# Mutating a minibinder against a TetR-type protein

The target was an HTH tetR-type domain-containing protein from Betaproteobacteria.

Target sequence: MNAQPDAPRTPRDPEKTRDRILDAAQALILEAGFSATTVDAVVGRAGITKGAFFHHFASKAALAHAVIERFAEWDRKMLEQMVVRAERIASDPLQQLLTLLALYEEVFETQGDPSSGCLFASYIYEKKLFGPETIDVLRGSVREWRRVMRHRLELVLVKYKARREVDLDTLADLFYSLTEGAYVMTKTLDDRRLLARQTRELRNYFELLFEPR

Starting minibinder sequence: RVFVFFLQIKFKFYFVFLDDDDGDDELSEDSTLTIISSSSNDDIDDDTLKKIKKKVKKLLKKRK

Folding the sequences together gives this model.
């Protein structure tokens, strides 16, 4: 039995209704996909009226765009902070790259329930349901990840050589690709350890790939 | 040492950095936490902060 609703706890000073709607939508999209997520389900989950919903969002599509925009910004901020800290921990560019992966390994070890998968993947598997502006958010995120990782690899190659011929963009994308595959495996096998373990394998691969000049 | 945690409280996600210069893997009242919330507003109320600290303490114990 839920508590009586006549005196709900109110946050200290929020204009947080928009974020509550986004939180509800994000959870529903991750659970069941965009096509299965209705305005009625969102307002029910968020504990608001349809009127309040439409005050913030003109449509389900506008909502989905705002959800992925917020998520992409959060993801970008995280990557930025990981790089800053990897640079503080180590001065050597290979050690910086390995430390960056180790920090993500820790994130994946502490992640709550990864079985819902990756929100970016949820959108891209239903790509045809979204307008070009929404898909451009996803493309921007992938390109930002590639740019950051490519730069880290370029720094490594100043002091190290690769034991194998590499295509730098393909290698830069490897962490992103591996993470998405690990989410698929985690969901398939119900084994939450796979994200961190796959990241460790990539760290081992980079350590073995590069040798001092 | 830096520890980083990915937490979910209700429907919100948090990346939590524990920046600890002495390498101590214990959370104290003096510990510095940097928190990146999935919400558009980065303000975190005291109740949520208490929940984050409790989860971080639990996760640090599991690493031992």
């Amino acid at each position: 039995m839920n508590a009586q609703p006549d005196a709900p706890r109110t946050p200290r000073d929020p204009e947080k209704t928009r974020d509550r709607i986004l939180d509800a939508a994000q959870a529903l999209i991750l659970e069941a996909g965009f096509s299965a997520t209705t305005v009625d389900a969102v307002v029910g989950r968020a504990g608001i009226t349809k009127g309040a919903f439409f005050h913030h969002f003109a449509s389900k599509a506008a909502l989905a765009h705002a959800v992925i925009e917020r998520f992409a910004e959060w993801d970008r901020k995280m990557l930025e902070q990981m790089v800053v800290r990897a640079e503080r921990i180590a001065s050597d560019p290979l050690q910086q790259l390995l430390t960056l992966l180790a920090l993500y390994e820790e994130v994946f070890e502490t992640q709550g329930d990864p079985s819902s998968g990756c929100l970016f993947a949820s959108y891209i598997y239903e790509k045809k349901l979204f307008g070009p502006e929404t898909i451009d958010v996803l493309r921007g995120s992938v390109r930002e990840w590639r740019r950051v990782m490519r730069h880290r690899l370029e720094l490594v190659l100043v002091k190290y050589k690769a034991r194998r011929e590499v295509d730098l963009d393909t290698l830069a994308d490897l962490f992103y690709s591996l993470t998405e595959g690990a989410y698929v495996m985690t969901k398939t096998l119900d084994d939450r350890r796979l994200l961190a373990r796959q990241t460790r394998e990539l760290r081992n691969y980079f350590e073995l790939l590069f040798e001092p000049r | 040492r830096v520890f980083v945690f990915f937490l979910q409280i209700k429907f919100k996600f948090y990346f939590v950095f524990l920046d600890d210069d002495d390498g101590d893997d214990e959370l104290s009242e003096d510990s510095t936490l940097t928190i990146i919330s999935s919400s558009s507003n980065d303000d975190i109320d005291d109740d949520t902060l208490k929940k984050i600290k409790k989860k971080v303490k639990k996760l640090l114990k599991k690493r031992k």

Every structure here was predicted by a model, and every effect rests on that model's assessment of the interface rather than on a measurement.

1. The first variant combined F15Y in the binder's second strand, T34I in its third strand and S40G in a loop. The starting design, which served as the first reference, had no reliable placement on the target, so the old residues had no assignable contacts. The mutated complex was predicted to be looser than the reference. It could not be placed reliably either, leaving the decline unexplained, and the mutations were dropped.

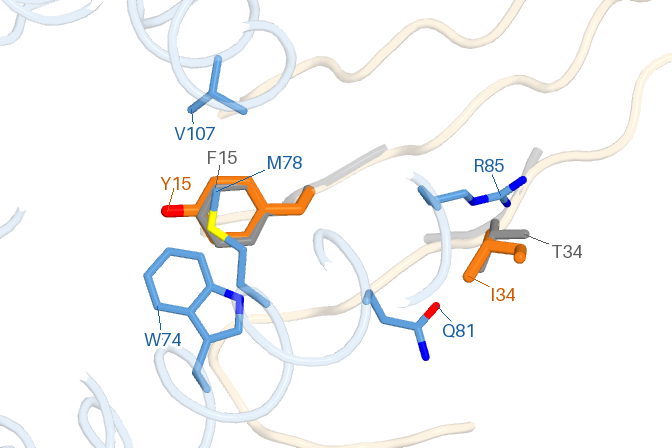
F15Y and T34I with target Trp74, Met78, Gln81, Arg85 and Val107, showing old side chains in gray, new ones in orange and target residues in blue. Here and below, any dashes link polar atoms that lie close in one sampled model; the text follows the consensus of the predictions, so the two can differ.

2. R63H replaced an arginine near the end of the binder's helix, whose contacts were unknown, with a shorter, mostly neutral histidine. What it did, basically, was leave predicted binding about as it was. The binder's position remained uncertain, and the starting design stayed the reference.

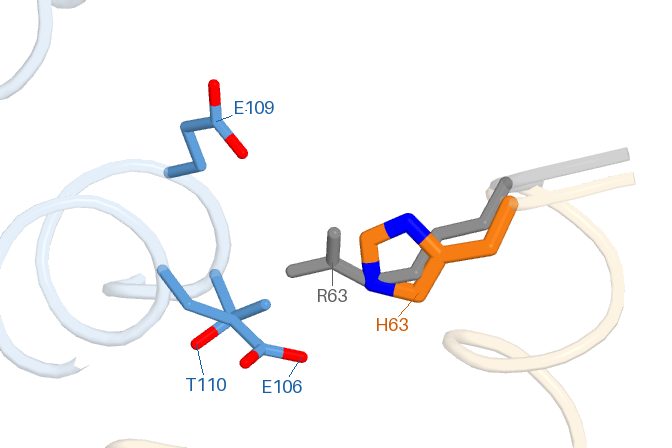
R63H with target Glu106, Glu109 and Thr110.

3. V2G removed a side chain from the first strand, F17K put a charge on the second, and N41W added a bulky ring to a loop. None of the old residues had known partners. This binder was modelled as engaging the target less tightly than the reference and was discarded. Glycine often destabilizes strands, but there was no trustworthy complex in which to look for a cause.

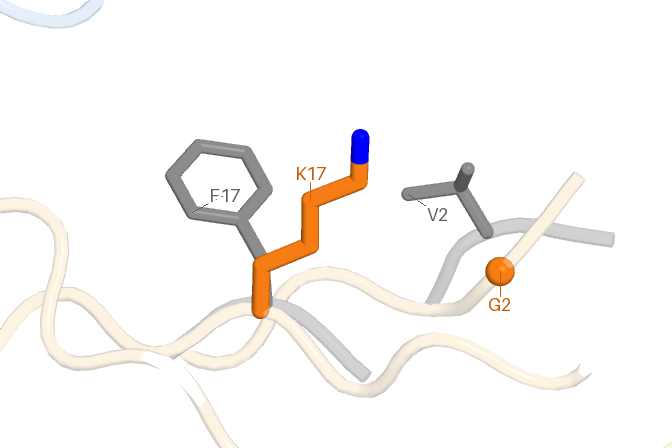
F17K and V2G, with the old binder overlaid on the new pose and no target residue near enough to draw.

4. F17Y added a hydroxyl to a second-strand ring, while S38D and S40K gave opposite charges to two loop positions, all without established contacts. Together they made for a looser predicted binder than the reference. The model again settled on no convincing arrangement, so no mutation could be singled out, and none was kept.

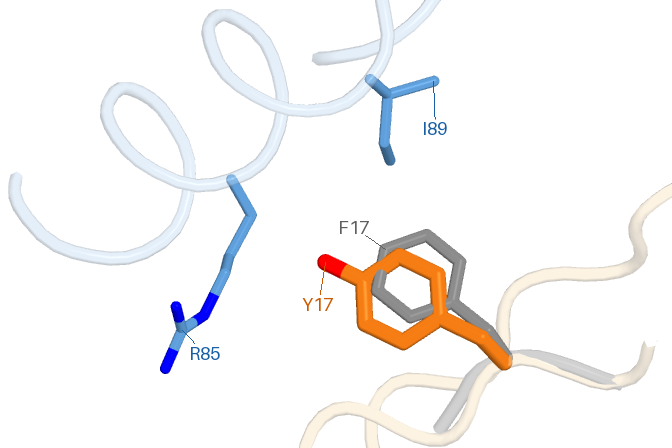
F17Y with target Arg85 and Ile89, the old binder overlaid on the new pose.

5. D19E lengthened an acidic side chain on the binder's second strand, and S38N replaced a loop hydroxyl with an amide. Neither old residue had a defined partner. The prediction for this pair was an improvement on the reference, and a credible interface appeared. Binder Glu19 formed salt bridges with target Arg85 and Arg88. Binder Asn38 hydrogen-bonded to target Gln26, made a backbone hydrogen bond with Arg70 and rested against Trp74. Longer reach may have helped at both sites, though their contributions could not be separated. This variant became the reference.

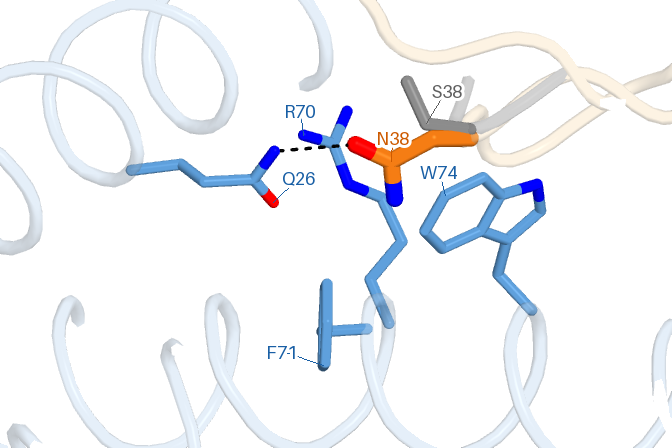
S38N with target Gln26, Arg70, Phe71 and Trp74.

6. F6Y, F13W and N38V changed three binder residues that all touched target Trp74. First-strand Phe6 also met target Val107 and Gln111, with a backbone hydrogen bond to Thr110. Second-strand Phe13 lay against target Phe71, and Asn38 made the hydrogen bonds just described. It would seem that the combination left predicted affinity lower, and the binder no longer had a dependable position. Larger rings may have crowded the patch, or valine may have failed to replace the amide's hydrogen bonding. Variant 5 remained the reference.

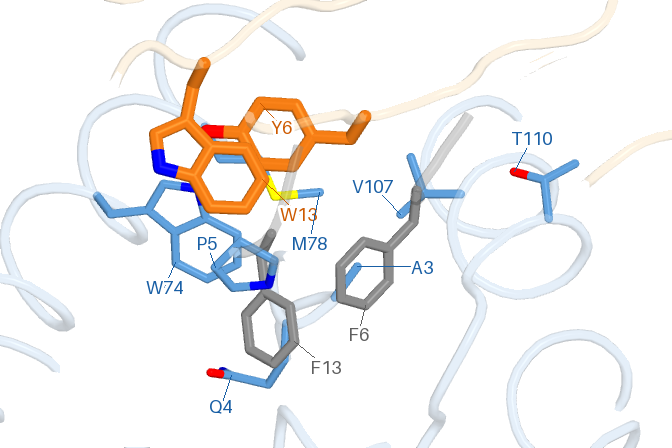
F6Y and F13W with target residues including Trp74, Met78, Val107 and Thr110.

7. F11D put a small acid in place of a loop phenylalanine that had leaned on target Ala27 and Arg45. Its effect was to boost predicted binding by a large margin. Binder Asp11 kept the contact with target Ala27, touched Asp23 and formed a salt bridge with Arg45. Nearby, binder Phe13 gained a contact with target Leu30. A carboxylate probably suited the arginine's positive charge better than a ring had, and the smaller residue may have let its neighbors settle. The mutation was carried forward.

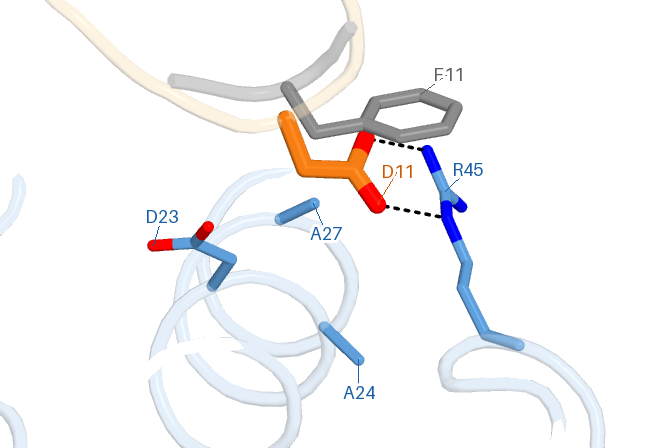
F11D with target Asp23, Ala24, Ala27 and Arg45.

8. F6N replaced the ring lying against target Trp74, Val107 and Gln111 with a small amide. K12L removed a second-strand charge that paired with target Asp19 and Asp23, although it also sat near the positive Arg70. The resulting complex was predicted to be far looser than the reference, with no reliable binding geometry. Losing hydrophobic packing and salt bridges together was a plausible cause, but each mutation's share was unknown. Both were dropped.

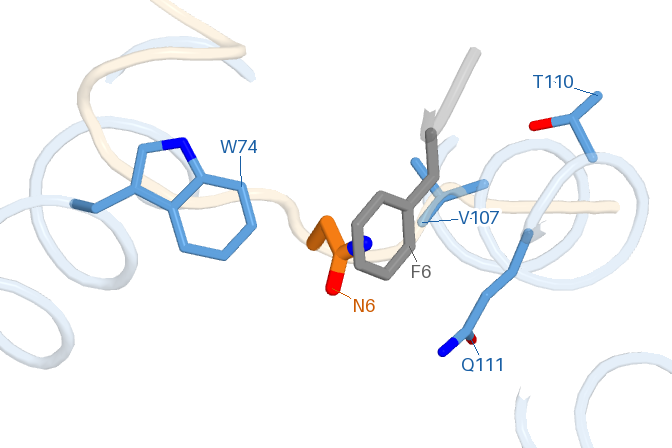
F6N with target Trp74, Val107, Thr110 and Gln111, the variant overlaid on the earlier design's pose.

9. S40D altered a loop serine that hydrogen-bonded to target Asp19, including through the backbone. In the model, this boosted binding. Binder Asp40 retained the backbone bond, formed a salt bridge with target Arg18 and lay against Arg70. These gains apparently outweighed both the like charge of target Asp19 and the loss of binder Phe13's contacts with target Gln26 and Phe71. The variant became the reference.

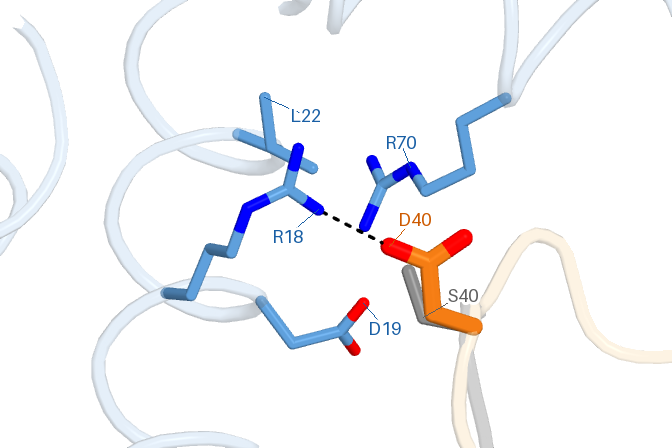
S40D with target Arg18, Asp19, Leu22 and Arg70.

10. V4A trimmed a first-strand valine that touched target Met82, Leu103, Glu106 and Val107. F15I replaced a ring set against target Trp74, Met78 and Val107, and R63K changed an arginine that only grazed target Glu106. This binder was predicted to engage the target more tightly than the reference, and it took over that role. Binder Ala4 kept only its backbone hydrogen bond to target Glu106, Ile15 kept the ring's partners, and Lys63 formed a salt bridge with target Glu109. Binder Arg1 also paired with target Glu106, and binder Thr34 hydrogen-bonded to target Arg85, while binder Phe17 and Ile36 lost touch with target Met78. Smaller side chains may have let the sheet shift toward new polar partners, but no single mutation could be credited.

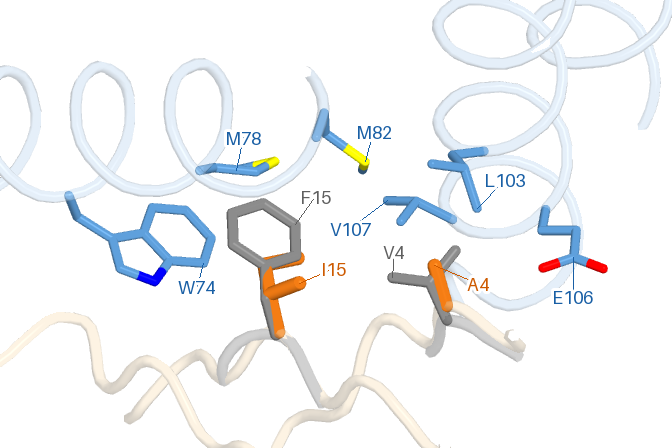
V4A and F15I with target Trp74, Met78, Met82, Leu103, Glu106 and Val107.

11. F3S exchanged a first-strand ring that just brushed target Glu106 for serine. Relative to the reference, it made the binder neither clearly tighter nor looser in the prediction, and it was not adopted. Serine's contact was equally marginal. The salt bridges from binder Arg1 and Lys63 disappeared, suggesting that they contributed little.

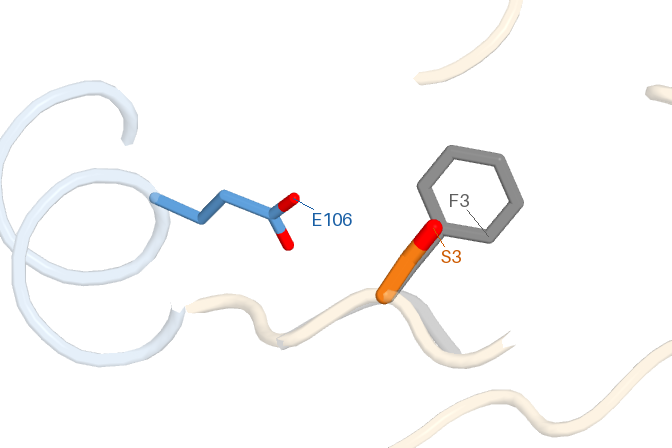
F3S with target Glu106.

12. F3Y added a hydroxyl to that same peripheral ring, and K12N neutralized the lysine paired with target Asp19 and Asp23. The computed result was a regression from the reference. Binder Tyr3 still hardly reached target Glu106, while binder Asn12 lost the salt bridges and only skimmed target Asp23. The missing charge seemed the likelier cause, though it was not tested alone. Neither mutation was kept.

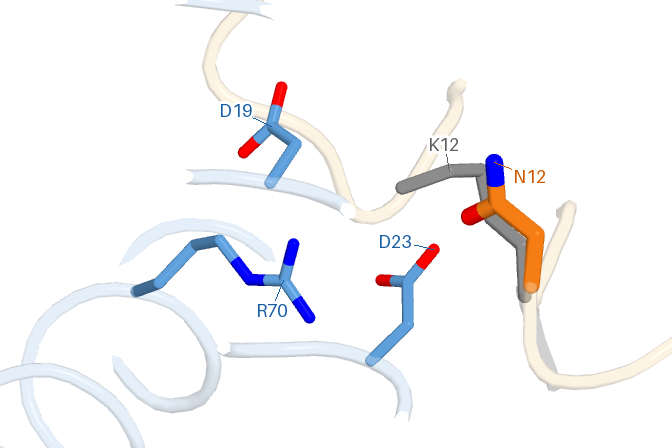
K12N with target Asp19, Asp23 and Arg70.

13. L59E put an acid in place of a helix leucine resting on target Thr110. This appeared to leave predicted affinity about where it was. Glutamate touched the same threonine, perhaps through the nonpolar part of its side chain, so the contact did not seem to require leucine. The reference was unchanged.

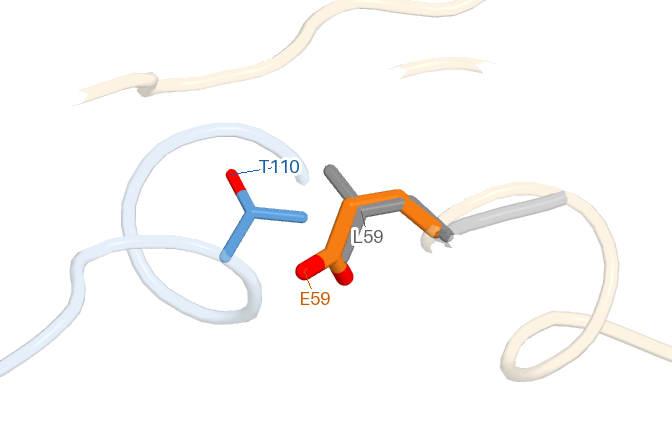
L59E with target Thr110.

14. K12R changed the positive group facing target Asp19 and Asp23, while I15V shortened the side chain against target Trp74, Met78 and Val107. The complex was predicted to be about as tight as the reference. Binder Arg12 paired with target Asp23 but not Asp19, which gained a backbone hydrogen bond with binder Asn41. Binder Val15 kept all of isoleucine's partners. Preserving charge at one site and hydrophobicity at the other was probably enough, but the pair was not carried forward.

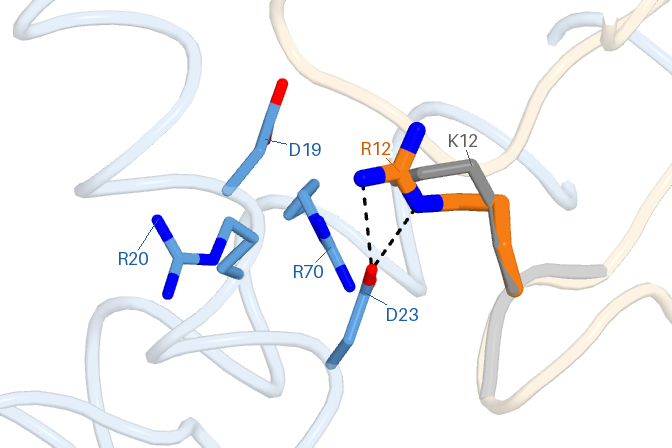
K12R with target Asp19, Arg20, Asp23 and Arg70.

15. S39H replaced a loop serine hydrogen-bonded to target Asp19, and D40N neutralized the aspartate that met target Arg18, Asp19 and Arg70. What they did together was reduce predicted binding. Binder His39 touched target Asp19 without the hydrogen bond, and binder Asn40 retained only its backbone bond. Binder Lys12 also lost its salt bridge to target Asp19 and its packing against Asp23. The pair seemed to disturb a connected polar network and was discarded.

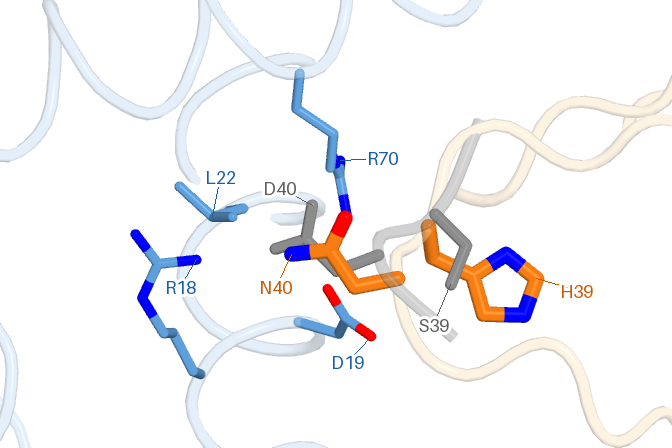
D40N and S39H with target Arg18, Asp19, Leu22 and Arg70.

16. F6M substituted a flexible hydrophobic chain for the ring against target Trp74, Val107 and Gln111. The modelled binder held the target less tightly than the reference did. Methionine kept target Val107, Gln111 and the backbone bond to Thr110, but no longer reached Trp74. Binder Phe13 also lost target Leu30, and binder Ile15 lost target Val107. The flat ring probably supported the surrounding packing in a way that hydrophobicity alone could not. Phenylalanine stayed.

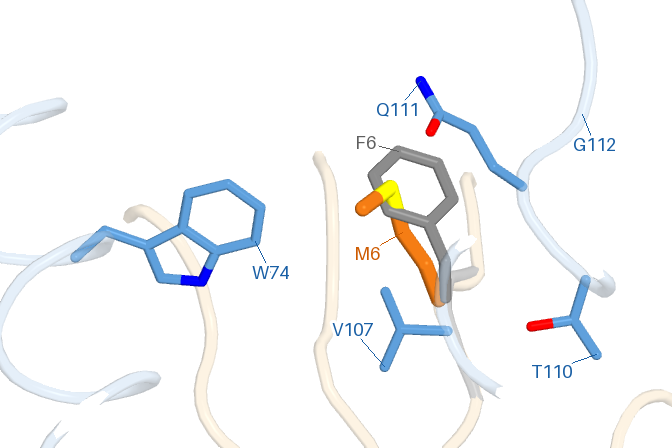
F6M with target Trp74, Val107, Thr110, Gln111 and Gly112.

17. F6M was next paired with K63R, changing both the ring on target Trp74 and the lysine bridged to target Glu109. The two were expected to make a looser binder than the reference. Binder Arg63 preserved the salt bridge, but the packing losses seen with F6M alone recurred, and binder Asp40 no longer lay against target Arg70. That repetition pointed to methionine as the main cause. Neither mutation was retained.

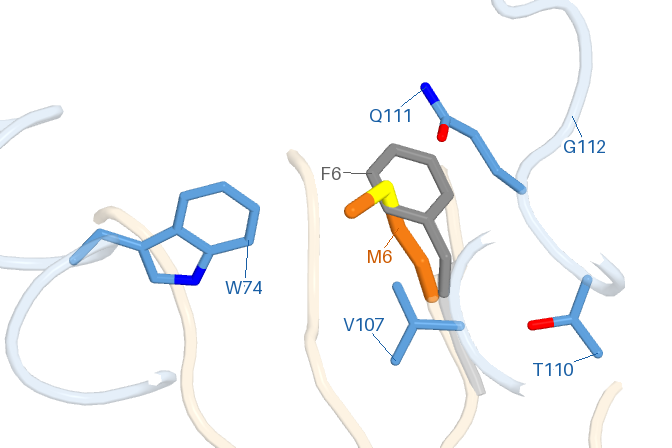
F6M in the variant also carrying K63R, with target Trp74, Val107, Thr110, Gln111 and Gly112.

18. K12R and I15V, at the sites facing the target's aspartates and its Trp74 patch, were joined by K51E, at a helix position with no consistent target contact. The computed verdict was essentially no change from the reference, which stayed in place. The contacts shifted as in variant 14, and binder Glu51 found no lasting partner. The charge reversal was probably tolerated because it lay outside the interface.

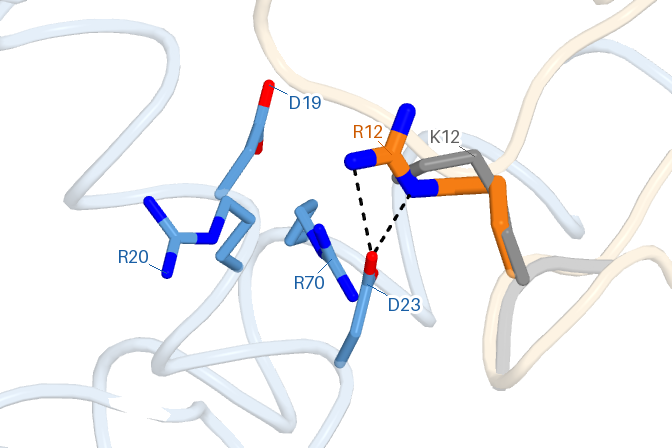
K12R in the variant also carrying I15V and K51E, with target Asp19, Arg20, Asp23 and Arg70.

The best design overall was variant 10, which carried V4A, F11D, F15I, D19E, S38N, S40D and R63K. It had a confidently modelled interface and was predicted to bind far better than the starting design.

Final sequence: RVFAFFLQIKDKFYIVFLEDDDGDDELSEDSTLTIISNSDNDDIDDDTLKKIKKKVKKLLKKKK

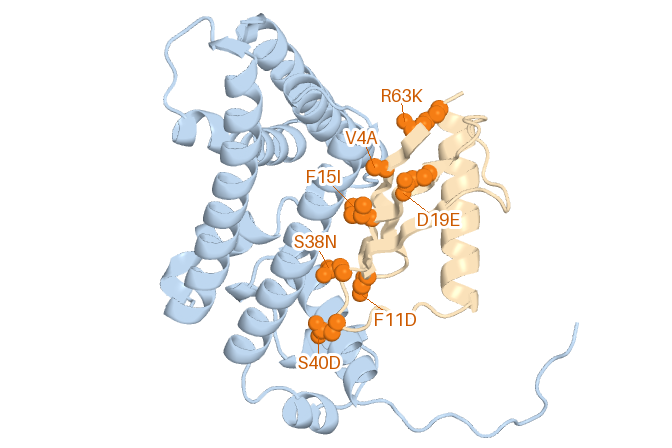
The whole final complex, with the target in pale blue, the binder in pale orange and side chains that differ from the start as orange spheres.

The predictions favored a hydrophobic strand face laid across the target's helices around Trp74. Binder Phe6, Phe13 and Ile15 formed its center, with Phe17 and Ile36 extending the packing toward target Gln81. Phenylalanine was preferred at binder position 6, where even methionine fell short. Position 15 accommodated smaller branched side chains, either isoleucine or valine, though both were tried only alongside other mutations.

Around that center, the predictions favored acids facing the target's arginines: binder Asp11 at target Arg45, binder Asp40 at target Arg18, and binder Glu19 at target Arg85 and Arg88. The two aspartates had the clearest support, since each was introduced alone, and Asp11 gave the largest predicted gain. Combined mutations also pointed to a positive residue at binder position 12, facing target Asp23, and to the hydrogen bonding of binder Asn38 and Ser39.

Binder positions 3, 51 and 59 appeared tolerant of the substitutions tried. The predictions argued against replacing binder Phe6 and, less directly, against enlarging the rings beside target Trp74, neutralizing binder positions 12 or 40, or stripping hydrogen bonds from the binder's loop at positions 38 and 39.